# Shaping a minibinder against ArsR1

The target is the arsenic resistance transcriptional regulator ArsR1 from Rhodospirillales.

Target sequence: MIDADTLIQVLGDPTRLRALVLLTEEGTLCVCELTAALDVSQPKMSRHLAAMRALDVVEDWRVANRVFYRLNPGLPVWARRVINHLSDSVIAGHEFKQIGERLKDMPNRPQQRADFNSAEGDRKVGDPVSPEHA

Starting binder sequence: QSERERRREELKERLKSYVKVFIFLARVLAAMIKDGEMDPEEIKELAEFIIKLAEEIIKLYKKLKEAEQ

Predicted complex (target, then binder):
Amino acid sequence: MIDADTLIQVLGDPTRLRALVLLTEEGTLCVCELTAALDVSQPKMSRHLAAMRALDVVEDWRVANRVFYRLNPGLPVWARRVINHLSDSVIAGHEFKQIGERLKDMPNRPQQRADFNSAEGDRKVGDPVSPEHA
Amino acid sequence: QSERERRREELKERLKSYVKVFIFLARVLAAMIKDGEMDPEEIKELAEFIIKLAEEIIKLYKKLKEAEQ
């Protein structure tokens, strides 16, 4: 179970803050999408994501040759509310418009946005992350 | 030495991030109170988190001052 000290530890890094906000706004994103949107190197982004996963703030999910991330569904309500408050503040800022534009303009973006959890997921696309892994 | 200087720089960057987050959340709390219709439990929840963040800011500031002296 995540506590306040753990969430505070994560928020001490501006890249992690922006990643949490972007995941809040988008739901699920792959490493390549996060790297492109936040304009950071893939090794640096992968290190941030691994750190947040080790703290149970995000969880990863493998689909074919890609790794996707989302906020941990098991986050307690208070923690989700704090992240939502920060997201509302951050998305109002000018910097986040640039983040959104980079994501929108990204080439070869995974079909995640078109999939919308449709019942037509007949590929070997992984099931949505199970809630009991929280 | 460069390890000590790097650690000091990391503390400074973390402190800046915490202060930014503190300011964002304090403004949210002020807006919730001004609204007057917000659930008191949600106001308490956010206020308690802000207090913990302030404690971490103070602790980090002391660490930074000790590392500079």
């Amino acid at each position: 179970m995540i506590d306040a000290d753990t969430l505070i530890q994560v928020l001490g890094d501006p890249t992690r803050l922006r990643a949490l906000v972007l995941l809040t706004e988008e739901g699920t994103l792959c490493v390549c999408e996060l790297t492109a949107a936040l304009d950071v190197s893939q090794p640096k982004m992968s290190r941030h994501l691994a750190a947040m996963r080790a703290l149970d703030v995000v969880e990863d999910w493998r689909v074919a040759n890609r790794v996707f991330y989302r906020l941990n569904p098991g986050l307690p309500v208070w923690a989700r509310r704090v992240i939502n408050h920060l997201s509302d503040s951050v998305i109002a800022g000018h910097e986040f418009k640039q983040i959104g534009e980079r994501l929108k303009d990204m080439p070869n973006r995974p079909q995640q946005r078109a999939d919308f959890n449709s019942a037509e997921g007949d590929r070997k696309v992984g099931d949505p992350v199970s809630p009991e892994h929280a | 030495q460069s390890e000590r200087e790097r650690r000091r720089e990391e503390l400074k960057e973390r402190l800046k991030s915490y202060v930014k987050v503190f300011i964002f959340l304090a403004r949210v709390l002020a807006a919730m109170i001004k609204d007057g219709e917000m659930d008191p439990e949600e106001i308490k929840e956010l206020a308690e988190f802000i207090i913990k963040l302030a404690e971490e800011i103070i602790k980090l500031y002391k660490k930074l001052k000790e590392a500079e002296q």

All structures and binding effects described here are predicted by computation, and none has been measured.

## 1. L25→R + V28→H

Following L25→R + V28→H in the binder, the complex shows severely impaired predicted binding. The starting sequence remains the template, the best design so far and the one each new design is made from and compared with.

Both positions lie on the binder's first helix, where L25 rests against target L86 and V28 against target H85. The variant cannot be placed reliably on the target, so its new contacts are unknown. A charged arginine is a poor match for a leucine surface, and histidine is bulkier than valine. Either could be responsible.

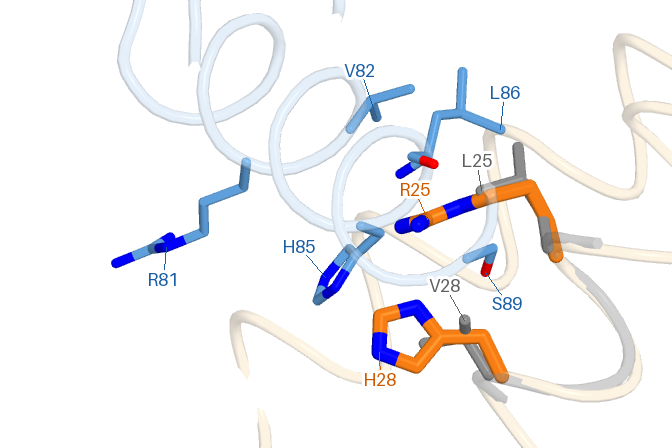
L25→R + V28→H laid onto the earlier design's pose near target H85 and L86, with old side chains in gray, new ones in orange and target residues in blue. The close-ups each come from a single predicted structure, whose polar contacts are dashed; the text follows the consensus of the predictions, so the two can differ.

## 2. F24→K + F49→I + L53→A

F24→K + F49→I + L53→A appears detrimental to predicted binding, and the template stays.

On the binder's second helix, F49 spreads across a nonpolar patch formed by target A4, L7, I8, L11, W78 and V82. The smaller isoleucine loses L7, I8 and L11, while A53 only grazes the I8 that L53 covered. On the first helix, K24 keeps the phenylalanine's contacts with target L86, S89 and V90. Contacts shift elsewhere too, including a new hydrogen bond from binder E42 to target H85. Thinner coverage around I8 is a plausible cause, though the changes are not separated.

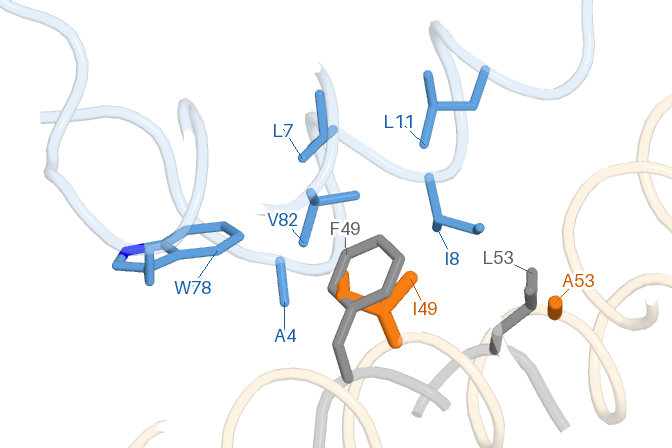
F49→I and L53→A beside target A4, L7, I8, L11, W78 and V82.

## 3. E55→K

E55→K strengthens predicted binding to the target, and this design becomes the template.

The change reverses a charge on the binder's second helix. Neither glutamate nor lysine makes steady contact with the target here, so the contacts do not explain the gain.

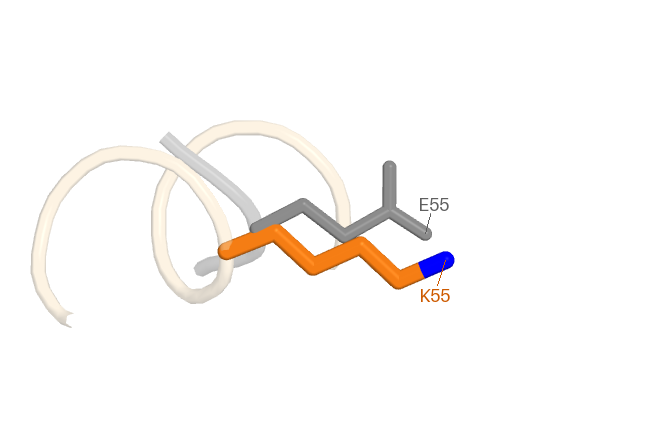
E55→K, with no target residue close enough to be drawn.

## 4. V28→I + E45→T

Relative to the template, V28→I + E45→T makes the modelled interaction much weaker, and neither change is kept.

Binder I28 meets target H85 just as valine did. On the second helix, binder E45 lies against target W78 and forms a salt bridge with target R81. Threonine still touches W78 but has no charge to pair with the arginine. The missing bridge is the visible difference, although the extra bulk at position 28 may also count.

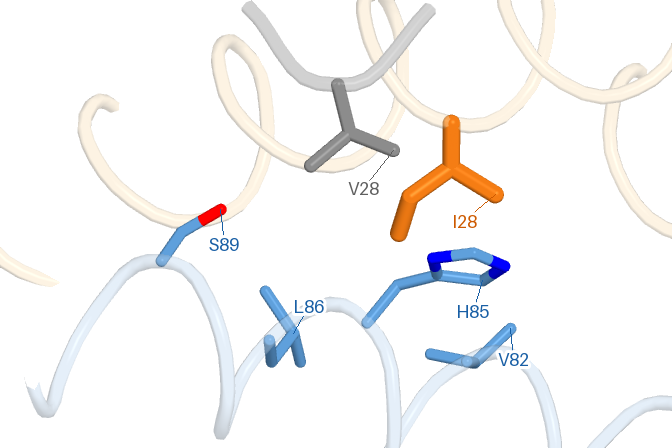
V28→I near target V82, H85, L86 and S89.

## 5. Y18→F

In the Y18→F variant, the binder's predicted hold on the target is far weaker. The template keeps its tyrosine.

Y18, on the binder's first helix, lies over target I8, L11 and G12 and hydrogen-bonds to the backbone of I8. Phenylalanine lacks the hydroxyl, and both that bond and the L11 contact disappear. Binder R14 also leaves target G12, and binder K20 loses a salt bridge with target E95. A large ring may sit poorly here without a polar group to anchor it.

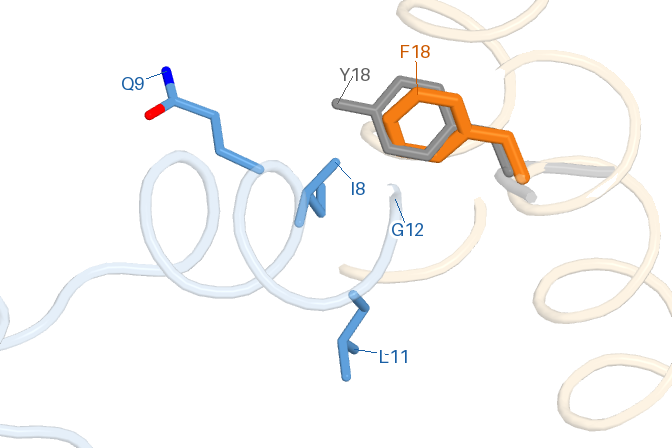
Y18→F beside target I8, Q9, L11 and G12.

## 6. E45→Y

Following E45→Y, the complex shows greatly impaired binding in the prediction, so the template is unchanged.

Binder Y45 keeps contact with target W78 but loses the salt bridge to target R81, as threonine did in design 4. This time the change stands alone. With both a small and a large neutral residue faring badly, the likely lesson is that touching W78 does not make up for the lost charge pair.

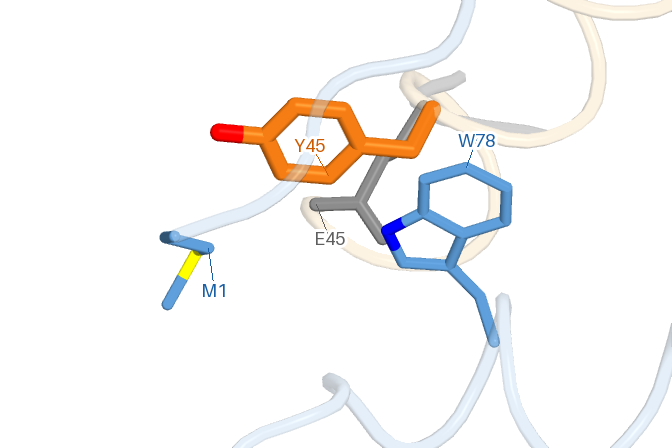
E45→Y near target M1 and W78, with the old binder laid onto the new pose.

## 7. L25→K + F49→L + K52→A

L25→K + F49→L + K52→A is predicted to be highly detrimental to binding and is not carried forward.

No dependable binding arrangement emerges, so only the old contacts can guide us. Binder position 25 again receives a charge where it faced target L86. F49 gives up the ring that covered the target's nonpolar patch, and K52 loses the long chain that reached target A4. The first two echo designs 1 and 2, but the loss cannot be assigned to one change.

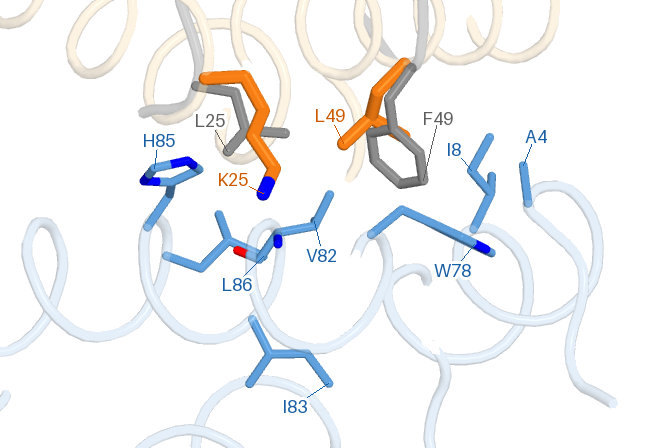
F49→L and L25→K laid onto the earlier design's pose near target I8, W78, V82 and L86.

## 8. S17→M + L46→Q

S17→M + L46→Q sharply weakens computed binding, and the template stands.

S17, on the binder's first helix, sits against target G12 and hydrogen-bonds to the backbone of target L11. L46, on the second, leans on target H85. The variant's position on the target is uncertain. Methionine may be too long for a spot so close to the target's backbone, and glutamine makes a nonpolar contact polar, but both explanations are inferences.

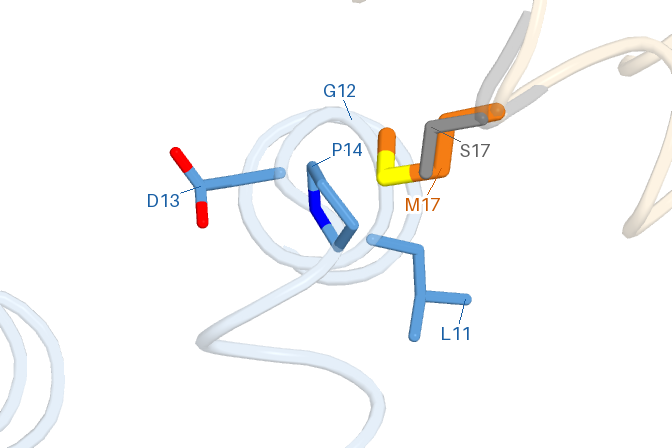
S17→M laid onto the earlier design's pose beside target L11, G12, D13 and P14.

## 9. K20→L + F49→W

Relative to the template, K20→L + F49→W makes the predicted interaction far weaker. Both changes are dropped.

Binder K20, on the first helix, pairs with target E95 while lying near the like charge of target R18. Leucine removes both the attraction and the repulsion. At binder position 49, tryptophan brings a larger ring system to a patch that phenylalanine already covers. Crowding is a reasonable guess, but there is no trustworthy model of the complex to confirm it.

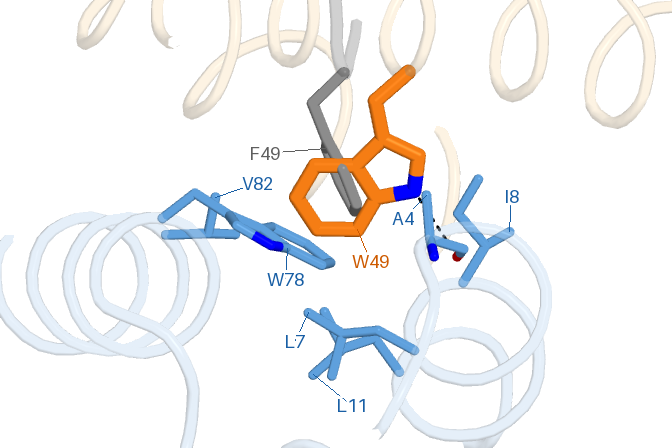
F49→W beside target A4, L7, I8, L11, W78 and V82.

## 10. E42→Q + E45→D

In the E42→Q + E45→D variant, the binder's hold is expected to be much weaker, and the template remains.

In the template, both glutamates on the binder's second helix form salt bridges with target R81. Glutamine removes one charge, while aspartate keeps the other on a shorter side chain. The variant finds no well-defined placement. Aspartate may fall short of R81, which would leave the arginine without either partner.

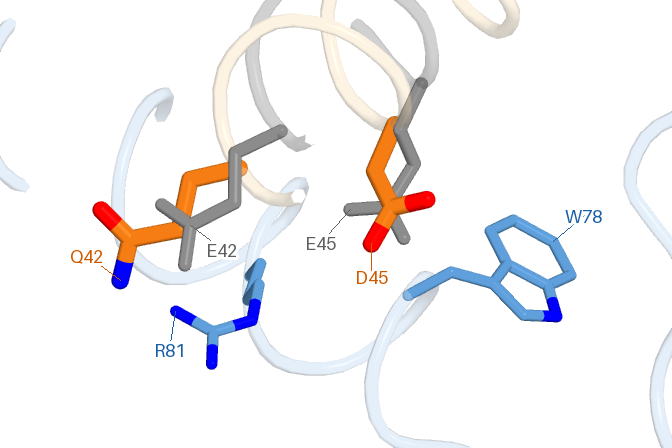
E45→D and E42→Q beside target W78 and R81.

## 11. E42→N + F49→W + K52→W

Following E42→N + F49→W + K52→W, the complex shows badly impaired predicted binding. The template is retained.

All three changes fall on the binder's second helix. Asparagine removes the salt bridge from position 42 to target R81, and bulky tryptophans replace the residues that both touched target A4. How this variant would dock is unresolved. F49→W is shared with design 9, which supports a size limit there without isolating it.

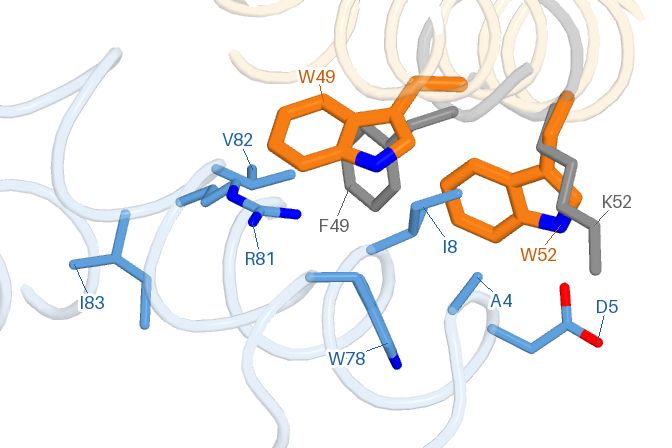
F49→W and K52→W laid onto the earlier design's pose near target A4, D5, I8, W78 and V82.

## 12. S17→T + F24→I + E42→Q

S17→T + F24→I + E42→Q appears beneficial to modelled binding, and all three changes enter the template.

Binder T17 loses serine's hydrogen bond to the backbone of target L11, but keeps target G12 and reaches P14, which binder E13 now touches as well. Binder I24 holds target L86 and S89 while releasing V90, and binder V21 loses target L11. Q42 stays against target R81 without a salt bridge.

Added packing at P14 may help, though no single change can take the credit. The charge at position 42 is evidently dispensable here, which points to E45→D, or the combination, as the trouble in design 10.

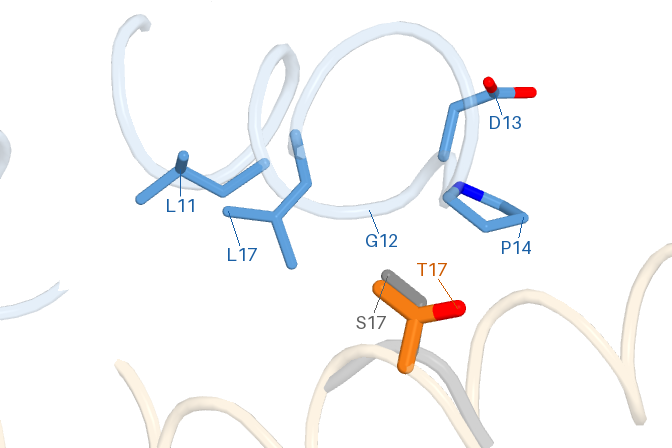
S17→T beside target L11, G12, D13, P14 and L17.

## 13. Q42→A + L53→Y

Q42→A + L53→Y greatly weakens predicted binding, leaving design 12 as the template.

Alanine removes most of the binder side chain that lay along target R81. Tyrosine puts a large ring where binder L53 fitted against target I8. The prediction settles on no clear complex, so lost packing at one site and crowding at the other both remain possible.

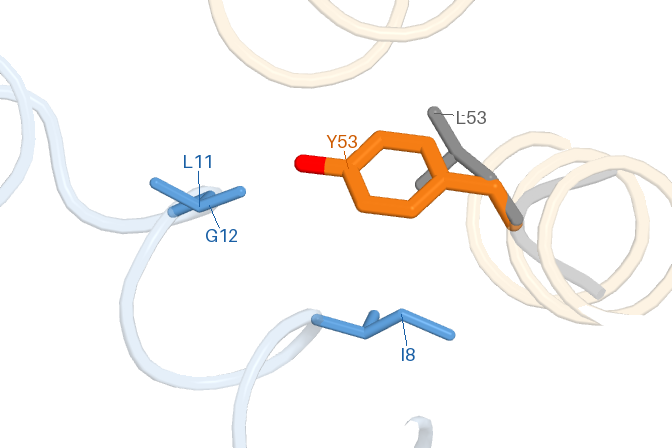
L53→Y near target I8, L11 and G12.

## 14. Y18→N + V28→A

Relative to the template, Y18→N + V28→A makes the computed interaction stronger, and this design becomes the new template.

Binder N18 only brushes target I8 and G12, giving up tyrosine's packing and its backbone hydrogen bond. A28 still meets target H85. Elsewhere, binder R14 and E56 both gain hydrogen bonds to target Q9, and binder V21 reaches target L17, while binder F49 loses target L11.

Smaller side chains may let the helices settle differently, though the two changes are not separated. Compare design 5: keeping the ring without its hydroxyl is costly, yet removing the ring altogether is compatible with a predicted gain. Tyrosine's hydrogen bond is therefore not a fixed requirement.

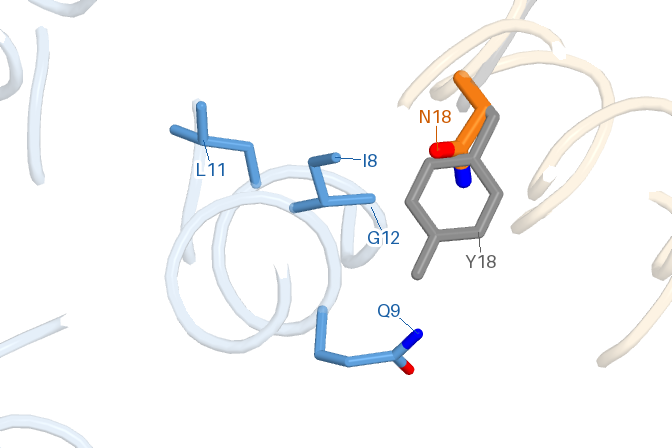
Y18→N beside target I8, Q9, L11 and G12.

## 15. K20→E

In the K20→E variant, the binder's predicted hold is essentially unchanged, and the template keeps K20.

By now binder K20 makes only marginal contact with target E95. Glutamate forms a salt bridge with target R18 instead. With oppositely charged target residues nearby, this position seems to accept either sign, and a new salt bridge need not bring a gain.

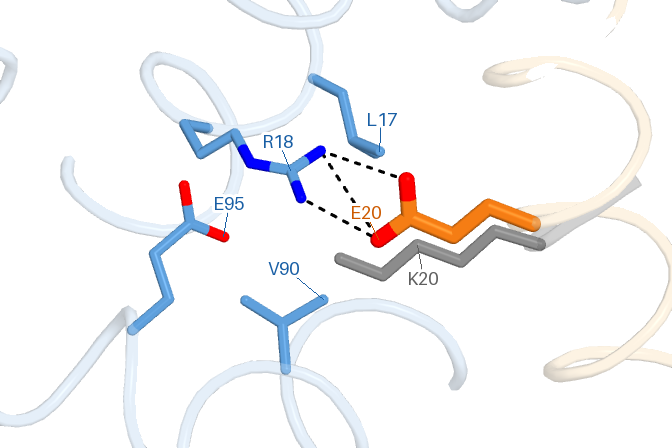
K20→E near target L17, R18, V90 and E95.

## 16. K52→A

Following K52→A, the complex shows about the same predicted binding, so the template stays.

Binder K52 touches target A4 and forms a salt bridge with target D5, whereas alanine merely skims D5 and I8. This bridge seems to contribute little, unlike the one from binder E45. It also suggests that K52→A was not the main problem in design 7, although the template then was different.

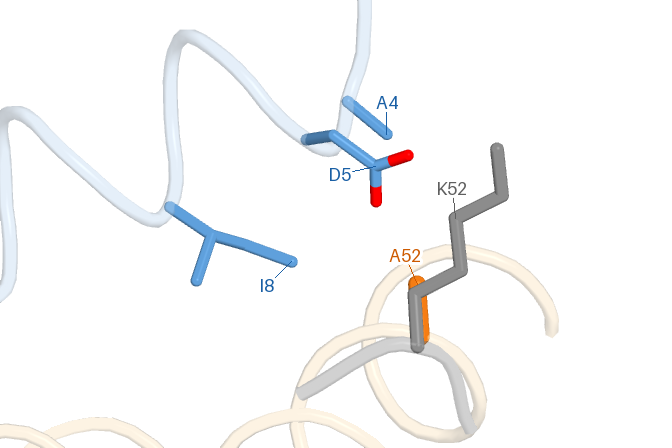
K52→A beside target A4, D5 and I8.

## 17. S2→T

S2→T appears inconsequential for predicted binding and is not adopted.

Position 2 lies at the start of the binder's first helix. Neither serine nor threonine has a lasting contact with the target, consistent with the lack of effect.

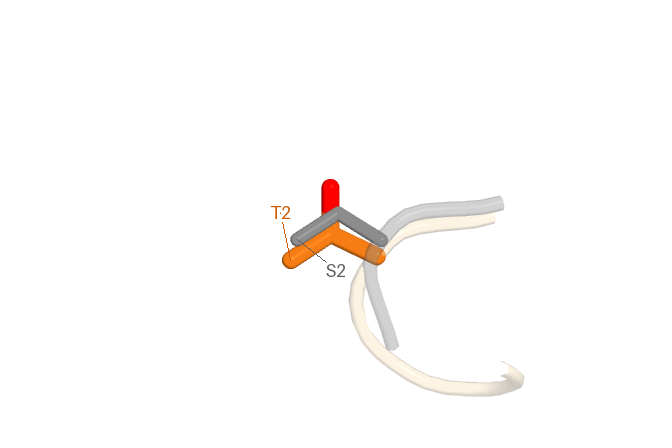
S2→T, with no target residue close enough to be drawn.

## The final design

The best design overall is design 14, which carries S17→T + Y18→N + F24→I + V28→A + E42→Q + E55→K. It is predicted to bind far better than the starting sequence, with a confidently modelled interface.

Final binder sequence: QSERERRREELKERLKTNVKVFIILARALAAMIKDGEMDPEQIKELAEFIIKLAKEIIKLYKKLKEAEQ

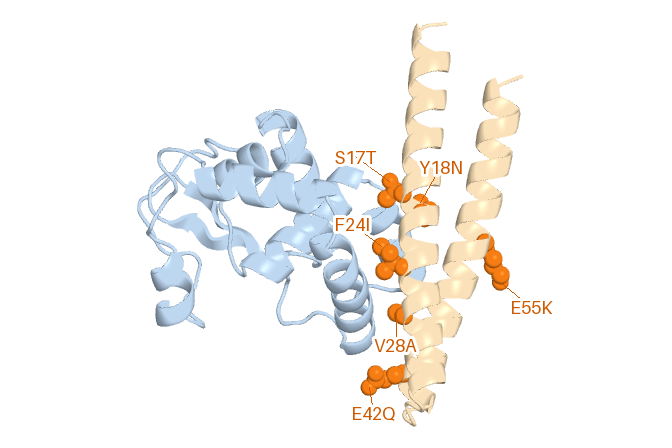
The final complex, with the target in pale blue, the binder in pale orange and side chains that differ from the start as orange spheres.

## What this target wants from a binder

The predictions favor a nonpolar center with a well-placed negative charge beside it. Binder F49 covers target A4, L7, I8, W78 and V82, with L53 also against I8. Binder V21, I24, L25, A28 and L46 together cover the surface around target H85 and L86. Glutamate at binder position 45, paired with target R81, is the best-supported charged contact.

Around this center, the favored design has compact residues at binder positions 17, 18 and 28, with T17 against target G12 and P14. Binder R14 and E56 hydrogen-bond to target Q9, and a neutral glutamine suffices at position 42. Binder position 20 tolerates either charge, and position 52 can do without one. K55 is favored for reasons the contacts do not reveal.

The predictions argue most directly against replacing E45 and against phenylalanine at position 18. Designs with a positive charge at 25, methionine at 17, larger residues at 28, glutamine at 46, or any tested substitute for F49 or L53 also fare worse, but those changes always came with others, so their individual costs are less certain.